Designing a nanobody against a SmpA/OmlA lipoprotein

The target is a lipoprotein SmpA/OmlA domain-containing protein from a Flammeovirgaceae bacterium, possibly one domain of it. The site combines helices with nearby loops and strands.

Target sequence: MINHILLYKPNIDKLSTKTFILSIKFKYFAYLVVVLCSCYPTPKVQGFDQNQWEKDLVECNNYRTKQGAPLLINQKDVVLGSNQNEIISLLGSPTKQRLDKRNRKFFFYQLNCENTIELSIRFNAIGAAKEIMIVN

Starting binder, a 115-residue nanobody: QVQLVESGGGLVQAGGSLRLSCAASGFTFSSYDMAWYRQAPGKEREWVAAIKAEDGSTKYADSVKGRFTISRDNAKNTVYLQMNSLKPEDTAVYYCYVNPRAQYWGQGTQVTVSA

Folding the sequences together gives this model.
Amino acid sequence: MINHILLYKPNIDKLSTKTFILSIKFKYFAYLVVVLCSCYPTPKVQGFDQNQWEKDLVECNNYRTKQGAPLLINQKDVVLGSNQNEIISLLGSPTKQRLDKRNRKFFFYQLNCENTIELSIRFNAIGAAKEIMIVN
Amino acid sequence: QVQLVESGGGLVQAGGSLRLSCAASGFTFSSYDMAWYRQAPGKEREWVAAIKAEDGSTKYADSVKGRFTISRDNAKNTVYLQMNSLKPEDTAVYYCYVNPRAQYWGQGTQVTVSA
Repeated sequence: MINHILLYKPNIDKLSTKTFILSIKFKYFAYLVVVLCSCYPTPKVQGFDQNQWEKDLVECNNYRTKQGAPLLINQKDVVLGSNQNEIISLLGSPTKQRLDKRNRKFFFYQLNCENTIELSIRFNAIGAAKEIMIVN
Repeated sequence: QVQLVESGGGLVQAGGSLRLSCAASGFTFSSYDMAWYRQAPGKEREWVAAIKAEDGSTKYADSVKGRFTISRDNAKNTVYLQMNSLKPEDTAVYYCYVNPRAQYWGQGTQVTVSA
């Protein structure tokens, strides 16, 4: 896990590393990217506030129902095709996960503190998101 | 890693009181908001109360306002739920909750309120 970072510690300005952003101020960022192993970019959903999304199930401000989920649905072309790690990078860990009898993976995200509305994301057999919808 | 352990549940008569505790470990407790949820048999779990890490401010579900008090002790890494004037509809398993990029639930503690 660490050896690639250690090998590049003395000098990282080589041409082969141009596509990999390494600097002293990004030292921990490069380490975190390697540790996460996936290095997947977060899908860019315009107007989506990850902090408000994460806090909403503790603070119950209805961010997920009133803003977060509508933004995800209205911009689903940015979300569909993402793998599970990219979805977790965007939304955090799901409230629950399910495999159906056809081995299709589902993530469910609780959308309100009363737990009456969920966001469902279905992945195909190769792990790409194919469906995103609100379920009651 | 992250562990939340609830305690203090039990059987109590309507009008009685209980104090629940949630001992937390595996994360920087003082940095995260904490919540209590509950789940009655055959029902979805529901939010009960929350306490902010930043300023200690609290929020409550309408069904428990004025009867329940959430508090925290950062020196003990513990969140509490003082439950007064208990009603049979408060009967549930009570869960402690935190969400530091991943959702963590305790194992729950049973509260049973008899008429």

Numbering runs sequentially along each chain and follows no antibody scheme. On the target, the site centres on Glu54 to Asn61, Ile88 to Thr95, and the loop holding Cys113 and Asn115. All structures and binding outcomes here come from computer prediction, not measurement. Each mutant is compared with the parent sequence, meaning the best design so far.

1. Problem: What does asparagine in place of Gln103 do in the binder's CDR3? Solution: It brings a large predicted gain and joins the parent sequence. Asparagine keeps the hydrogen bonds to the backbone of target Ser93 and Pro94 but drops one to Thr95, while binder Trp47 loses a backbone bond to target Cys113. The shorter amide may fit better, though these losses do not explain the gain.

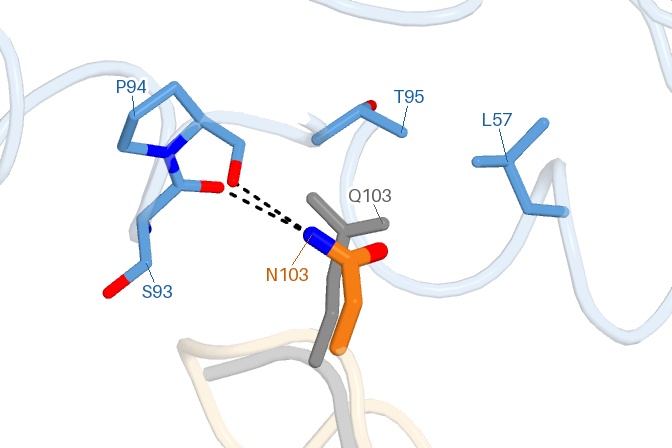
Asparagine (orange) in place of binder Gln103 (gray), with target Leu57, Ser93, Pro94 and Thr95 (blue). These views use one predicted model apiece and draw its polar contacts as dashes; the description keeps to bonds found in a majority of the models.

2. Problem: How does tyrosine in place of Lys52 fare in CDR2? Solution: Predicted affinity decreases sharply. Lysine rests against target Glu59, whereas the mutant cannot be placed reliably. A flexible, positive side chain probably suits this acidic neighbour better than a neutral ring.

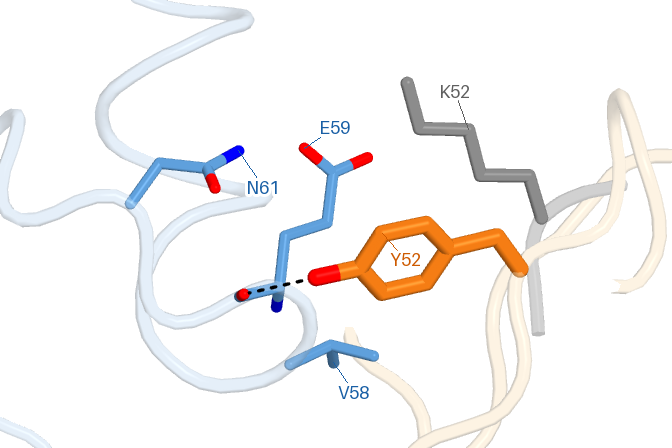
Tyrosine in place of Lys52, with target Val58, Glu59 and Asn61.

3. Problem: What about histidine in place of Asn103 in CDR3? Solution: This is a predicted loss. Histidine lies against target Ser93 and bonds to its backbone, but gives up the bond to Pro94. Binder Arg101 also loses its backbone bond to target Ser93, suggesting that the ring disturbs the loop.

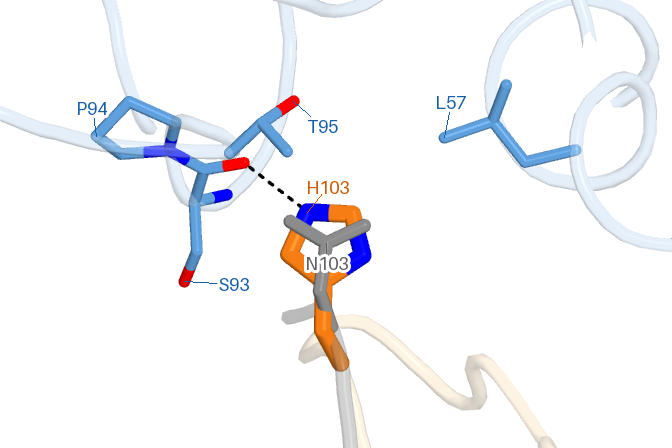
Histidine in place of Asn103, with target Ser93 and Pro94.

4. Problem: What follows from threonine in place of Met34 in CDR1? Solution: Predicted affinity decreases. Both residues only graze target Val58. Binder Asn99 gains contact with target Glu54, but binder Arg101 loses bonds to the target backbone at Ile88 and Ser93, so the effect is probably indirect.

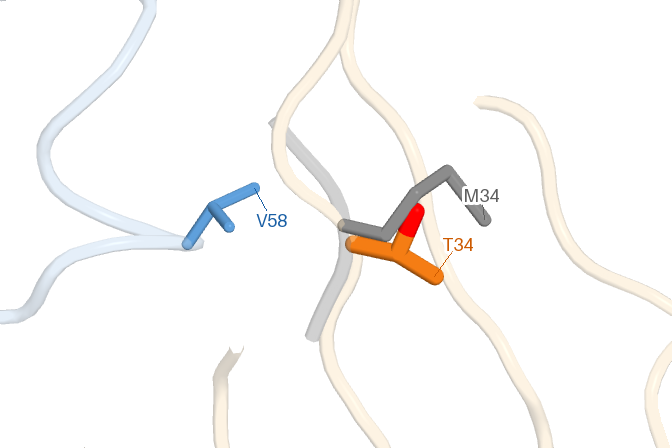
Threonine in place of Met34, with target Val58.

5. Problem: How does CDR3 respond to glutamine in place of Asn99? Solution: The predicted loss is large. Glutamine keeps the bond to the backbone of target Glu54 and adds packing against Glu54 and Val58. However, binder Arg101 loses bonds to target Ile88 and Ser93. The extra methylene may displace the loop.

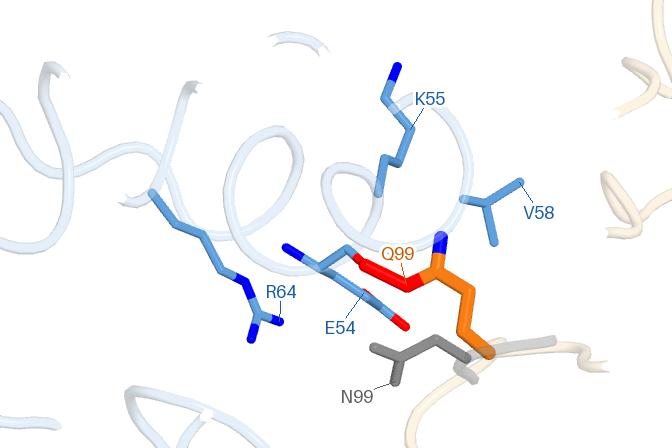
Glutamine in place of Asn99, with target Glu54 and Val58.

6. Problem: What happens with arginine in place of Asn103? Solution: It is predicted to be very harmful. Asparagine bonds to the backbone of target Ser93 and Pro94, while the mutant has no trustworthy docked structure. Arginine may be too long for this CDR3 position.

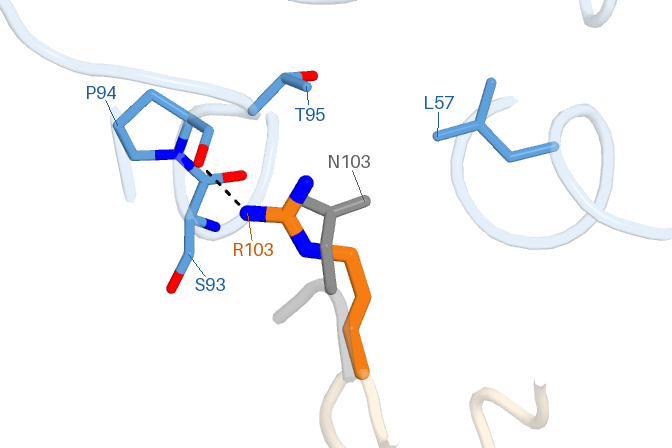
Arginine in place of Asn103, with target Ser93, Pro94 and Thr95.

7. Problem: What does serine in place of Asp33 do in CDR1? Solution: It is predicted to be helpful and is carried forward with Asn103. Aspartate touches target Val58 but sits near the like charge of Glu59. Serine instead contacts that glutamate and hydrogen-bonds to it. Relief of repulsion probably outweighs the lost contact between binder Ala50 and target Val58.

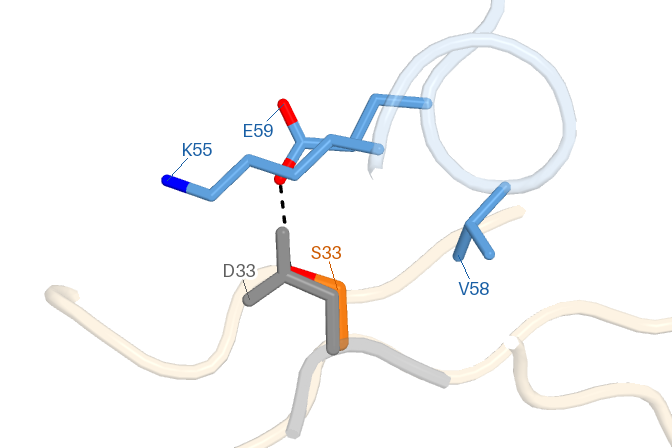
Serine in place of Asp33, with target Lys55, Val58 and Glu59.

8. Problem: What comes of glutamate in place of Tyr97 in CDR3? Solution: Predicted affinity decreases greatly. Tyrosine packs against target Leu57 and Val58, while glutamate scarcely reaches Val58. Binder Asn99 also loses its bond to target Glu54. A carboxylate seems a poor cover for this hydrophobic patch.

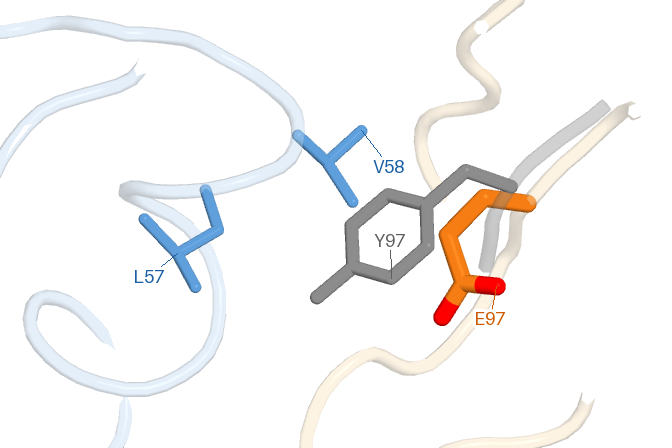
Glutamate in place of Tyr97, with target Leu57 and Val58.

9. Problem: With Ser33 in the binder, how does tyrosine in place of Lys52 fare? Solution: Again there is a large predicted loss. Tyrosine keeps contact with target Glu59 and adds hydrogen bonds to its backbone and to Asn61. These contacts do not explain the result, but the missing positive charge might.

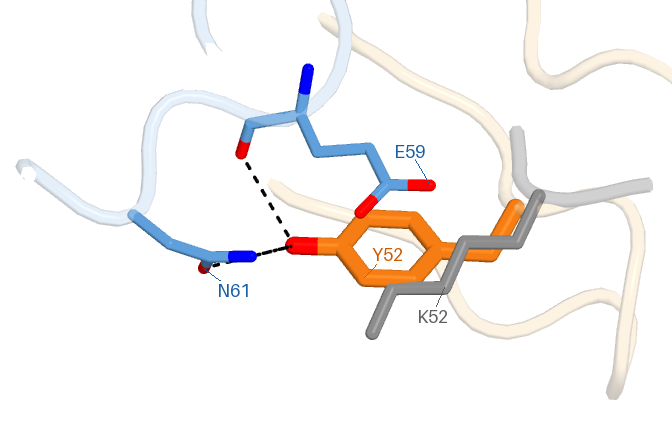
Tyrosine in place of Lys52, with target Glu59 and Asn61.

10. Problem: What is the effect of leucine in place of Ala102 in CDR3? Solution: It is predicted to be very harmful. Alanine brushes target Ser93, whereas leucine finds no lasting contact, and binder Asn99 and Arg101 both lose hydrogen bonds to target Glu54. The added bulk may reshape the loop.

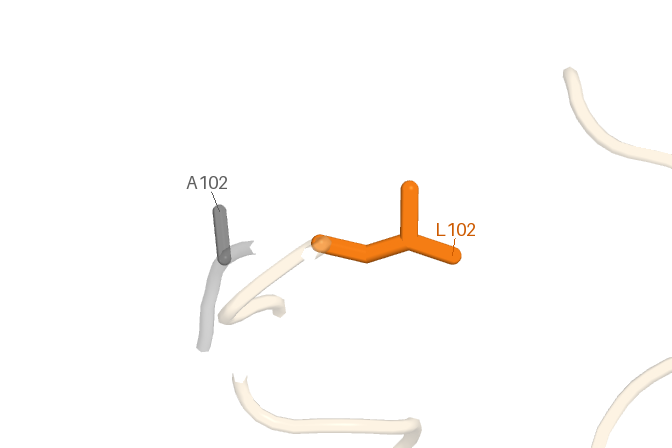
Leucine in place of Ala102, with the parent overlaid on the mutant's pose.

11. Problem: And arginine in place of Tyr97? Solution: Predicted affinity decreases. Packing against target Leu57 and Val58 fades to a light touch, and binder Asn99 and Arg101 lose their bonds to target Glu54. New bonds to target Cys113 and Asn115 apparently cannot make up for the ring.

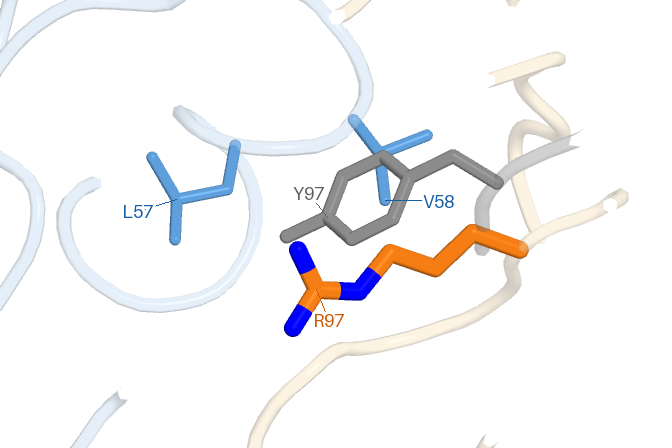
Arginine in place of Tyr97, with target Leu57 and Val58.

12. Problem: How does valine in place of Tyr97 compare? Solution: It gives a large predicted loss. Valine contacts target Val58 but not Leu57, and the binder shifts, forming bonds elsewhere while losing those to the target backbone at Glu54, Val58 and Glu59. The position seems to need reach as well as hydrophobicity.

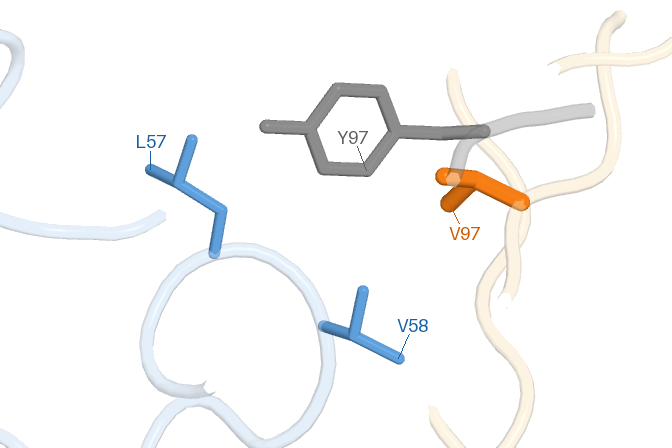
Valine in place of Tyr97, with target Leu57 and Val58.

13. Problem: What does tryptophan in place of Asn103 do? Solution: Predicted affinity decreases steeply. In the current parent sequence, asparagine only skims target Leu57 and Ser93 to Thr95. Tryptophan presses against Leu57 and Thr95, but the binder moves and loses bonds to the target backbone at Val58, Glu59 and Ile88. Room here appears limited.

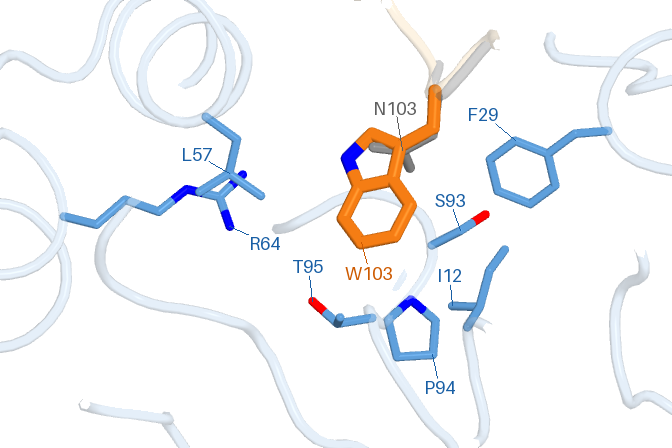
Tryptophan in place of Asn103, overlaid in the mutant's pose, with target Leu57, Ser93, Pro94 and Thr95.

14. Problem: How does glutamine in place of Asn99 behave alongside binder Ser33? Solution: It is again predicted to be very harmful. The bond to the backbone of target Glu54 gives way to faint contacts with Glu54, Leu57, Val58 and Arg64. Both tests suggest that the amide's length matters.

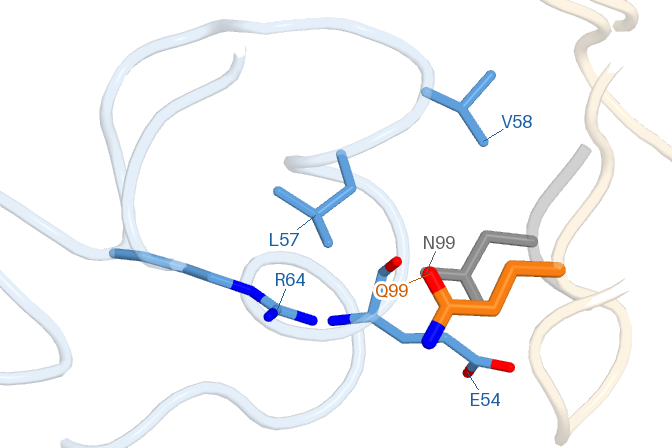
Glutamine in place of Asn99, with target Glu54, Leu57, Val58 and Arg64.

15. Problem: What about isoleucine in place of Ala35 in CDR1? Solution: A large predicted loss follows. Alanine's methyl group sits against target Val58, and no dependable pose emerges for the mutant. The larger, branched side chain probably crowds this contact.

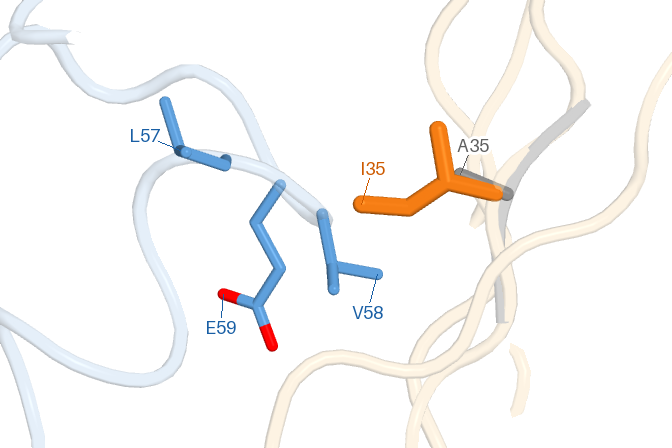
Isoleucine in place of Ala35, overlaid in the parent's pose, with target Leu57, Val58 and Glu59.

16. Problem: What happens with glycine in place of Lys59 in CDR2? Solution: The substitution is predicted to be harmful. Lysine hydrogen-bonds to target Asn61 and the backbone of Glu59 and Cys60. Glycine holds no stable contact, so losing this long hydrogen-bond donor is the likely cause.

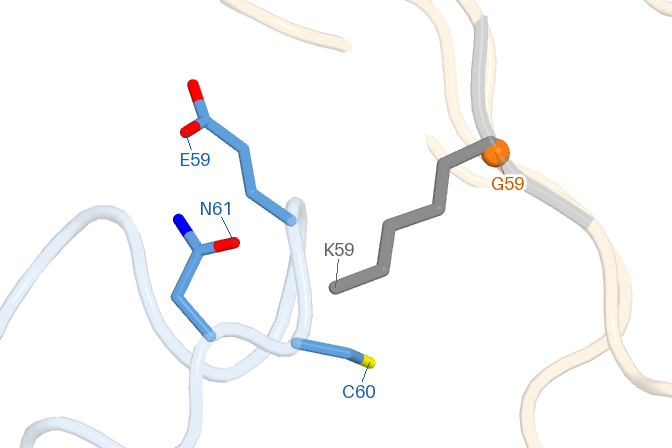
Glycine in place of Lys59, with target Glu59, Cys60 and Asn61.

17. Problem: How does CDR1 take valine in place of Met34? Solution: Predicted affinity decreases. Contact with target Val58 stays marginal. Binder Pro100 gains packing, but binder Lys59, Tyr97 and Asn99 lose interactions with target Asn61, Leu57 and Glu54, respectively. Like threonine, valine is short and branched, and may support the binding loops less well than methionine.

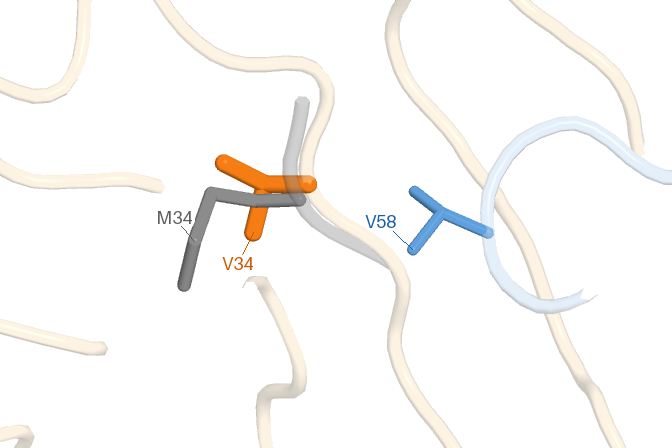
Valine in place of Met34, with target Val58.

18. Problem: What comes of lysine in place of Pro100 in CDR3? Solution: Predicted affinity increases, and the substitution is kept. Either residue only brushes target Glu54, but binder Asn99 now packs against that glutamate. A freer backbone or a positive charge near the acid may help, although no salt bridge from Lys100 appears.

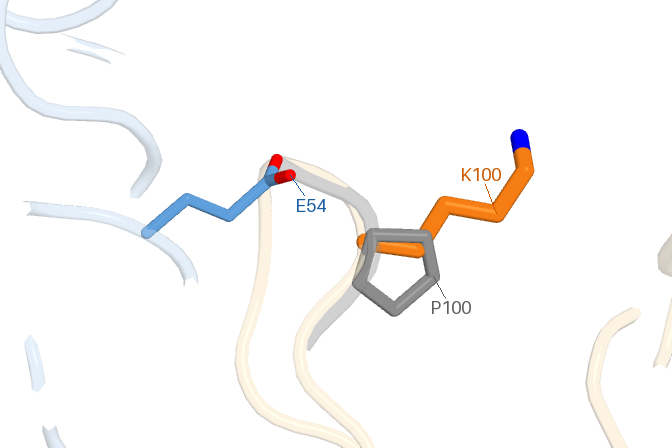
Lysine in place of Pro100, with target Glu54.

The best design overall carries serine in place of Asp33, lysine in place of Pro100 and asparagine in place of Gln103. It shows a large predicted gain over the start, with a confidently modelled interface.

Final sequence: QVQLVESGGGLVQAGGSLRLSCAASGFTFSSYSMAWYRQAPGKEREWVAAIKAEDGSTKYADSVKGRFTISRDNAKNTVYLQMNSLKPEDTAVYYCYVNKRANYWGQGTQVTVSA

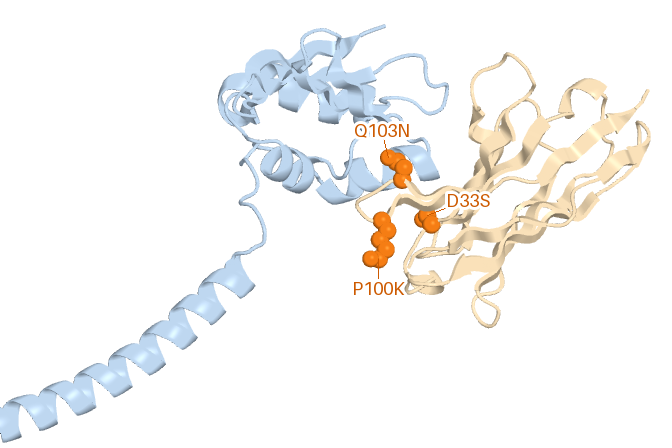
The final complex, with the target pale blue, the binder pale orange and the substituted side chains as orange spheres.

Against this target, the predictions favor covering the hydrophobic Leu57 and Val58, using an aromatic ring at binder position 97 and a small side chain at 35. Around target Glu59, they favor a small, neutral hydrogen-bonding residue at binder position 33 and lysines at 52 and 59. Much of the remaining modelled grip is on the target's backbone: binder Asn99 bonds to target Glu54, and binder Arg101 to target Ile88, Ser89 and Ser93. The binder's framework residues Tyr37 and Trp47 add bonds to target Leu57 and Val58, though they and Arg101 are untested by substitution.

The predictions also favor binder Met34, Lys100, Ala102 and Asn103, which touch the target lightly at most and may help position the loops. In the binder, they argue against negative charge at 33, short branched residues at 34, tyrosine at 52, glycine at 59, charged or small residues at 97, and added bulk at 35, 99, 102 or 103, even when the larger side chain makes new contacts.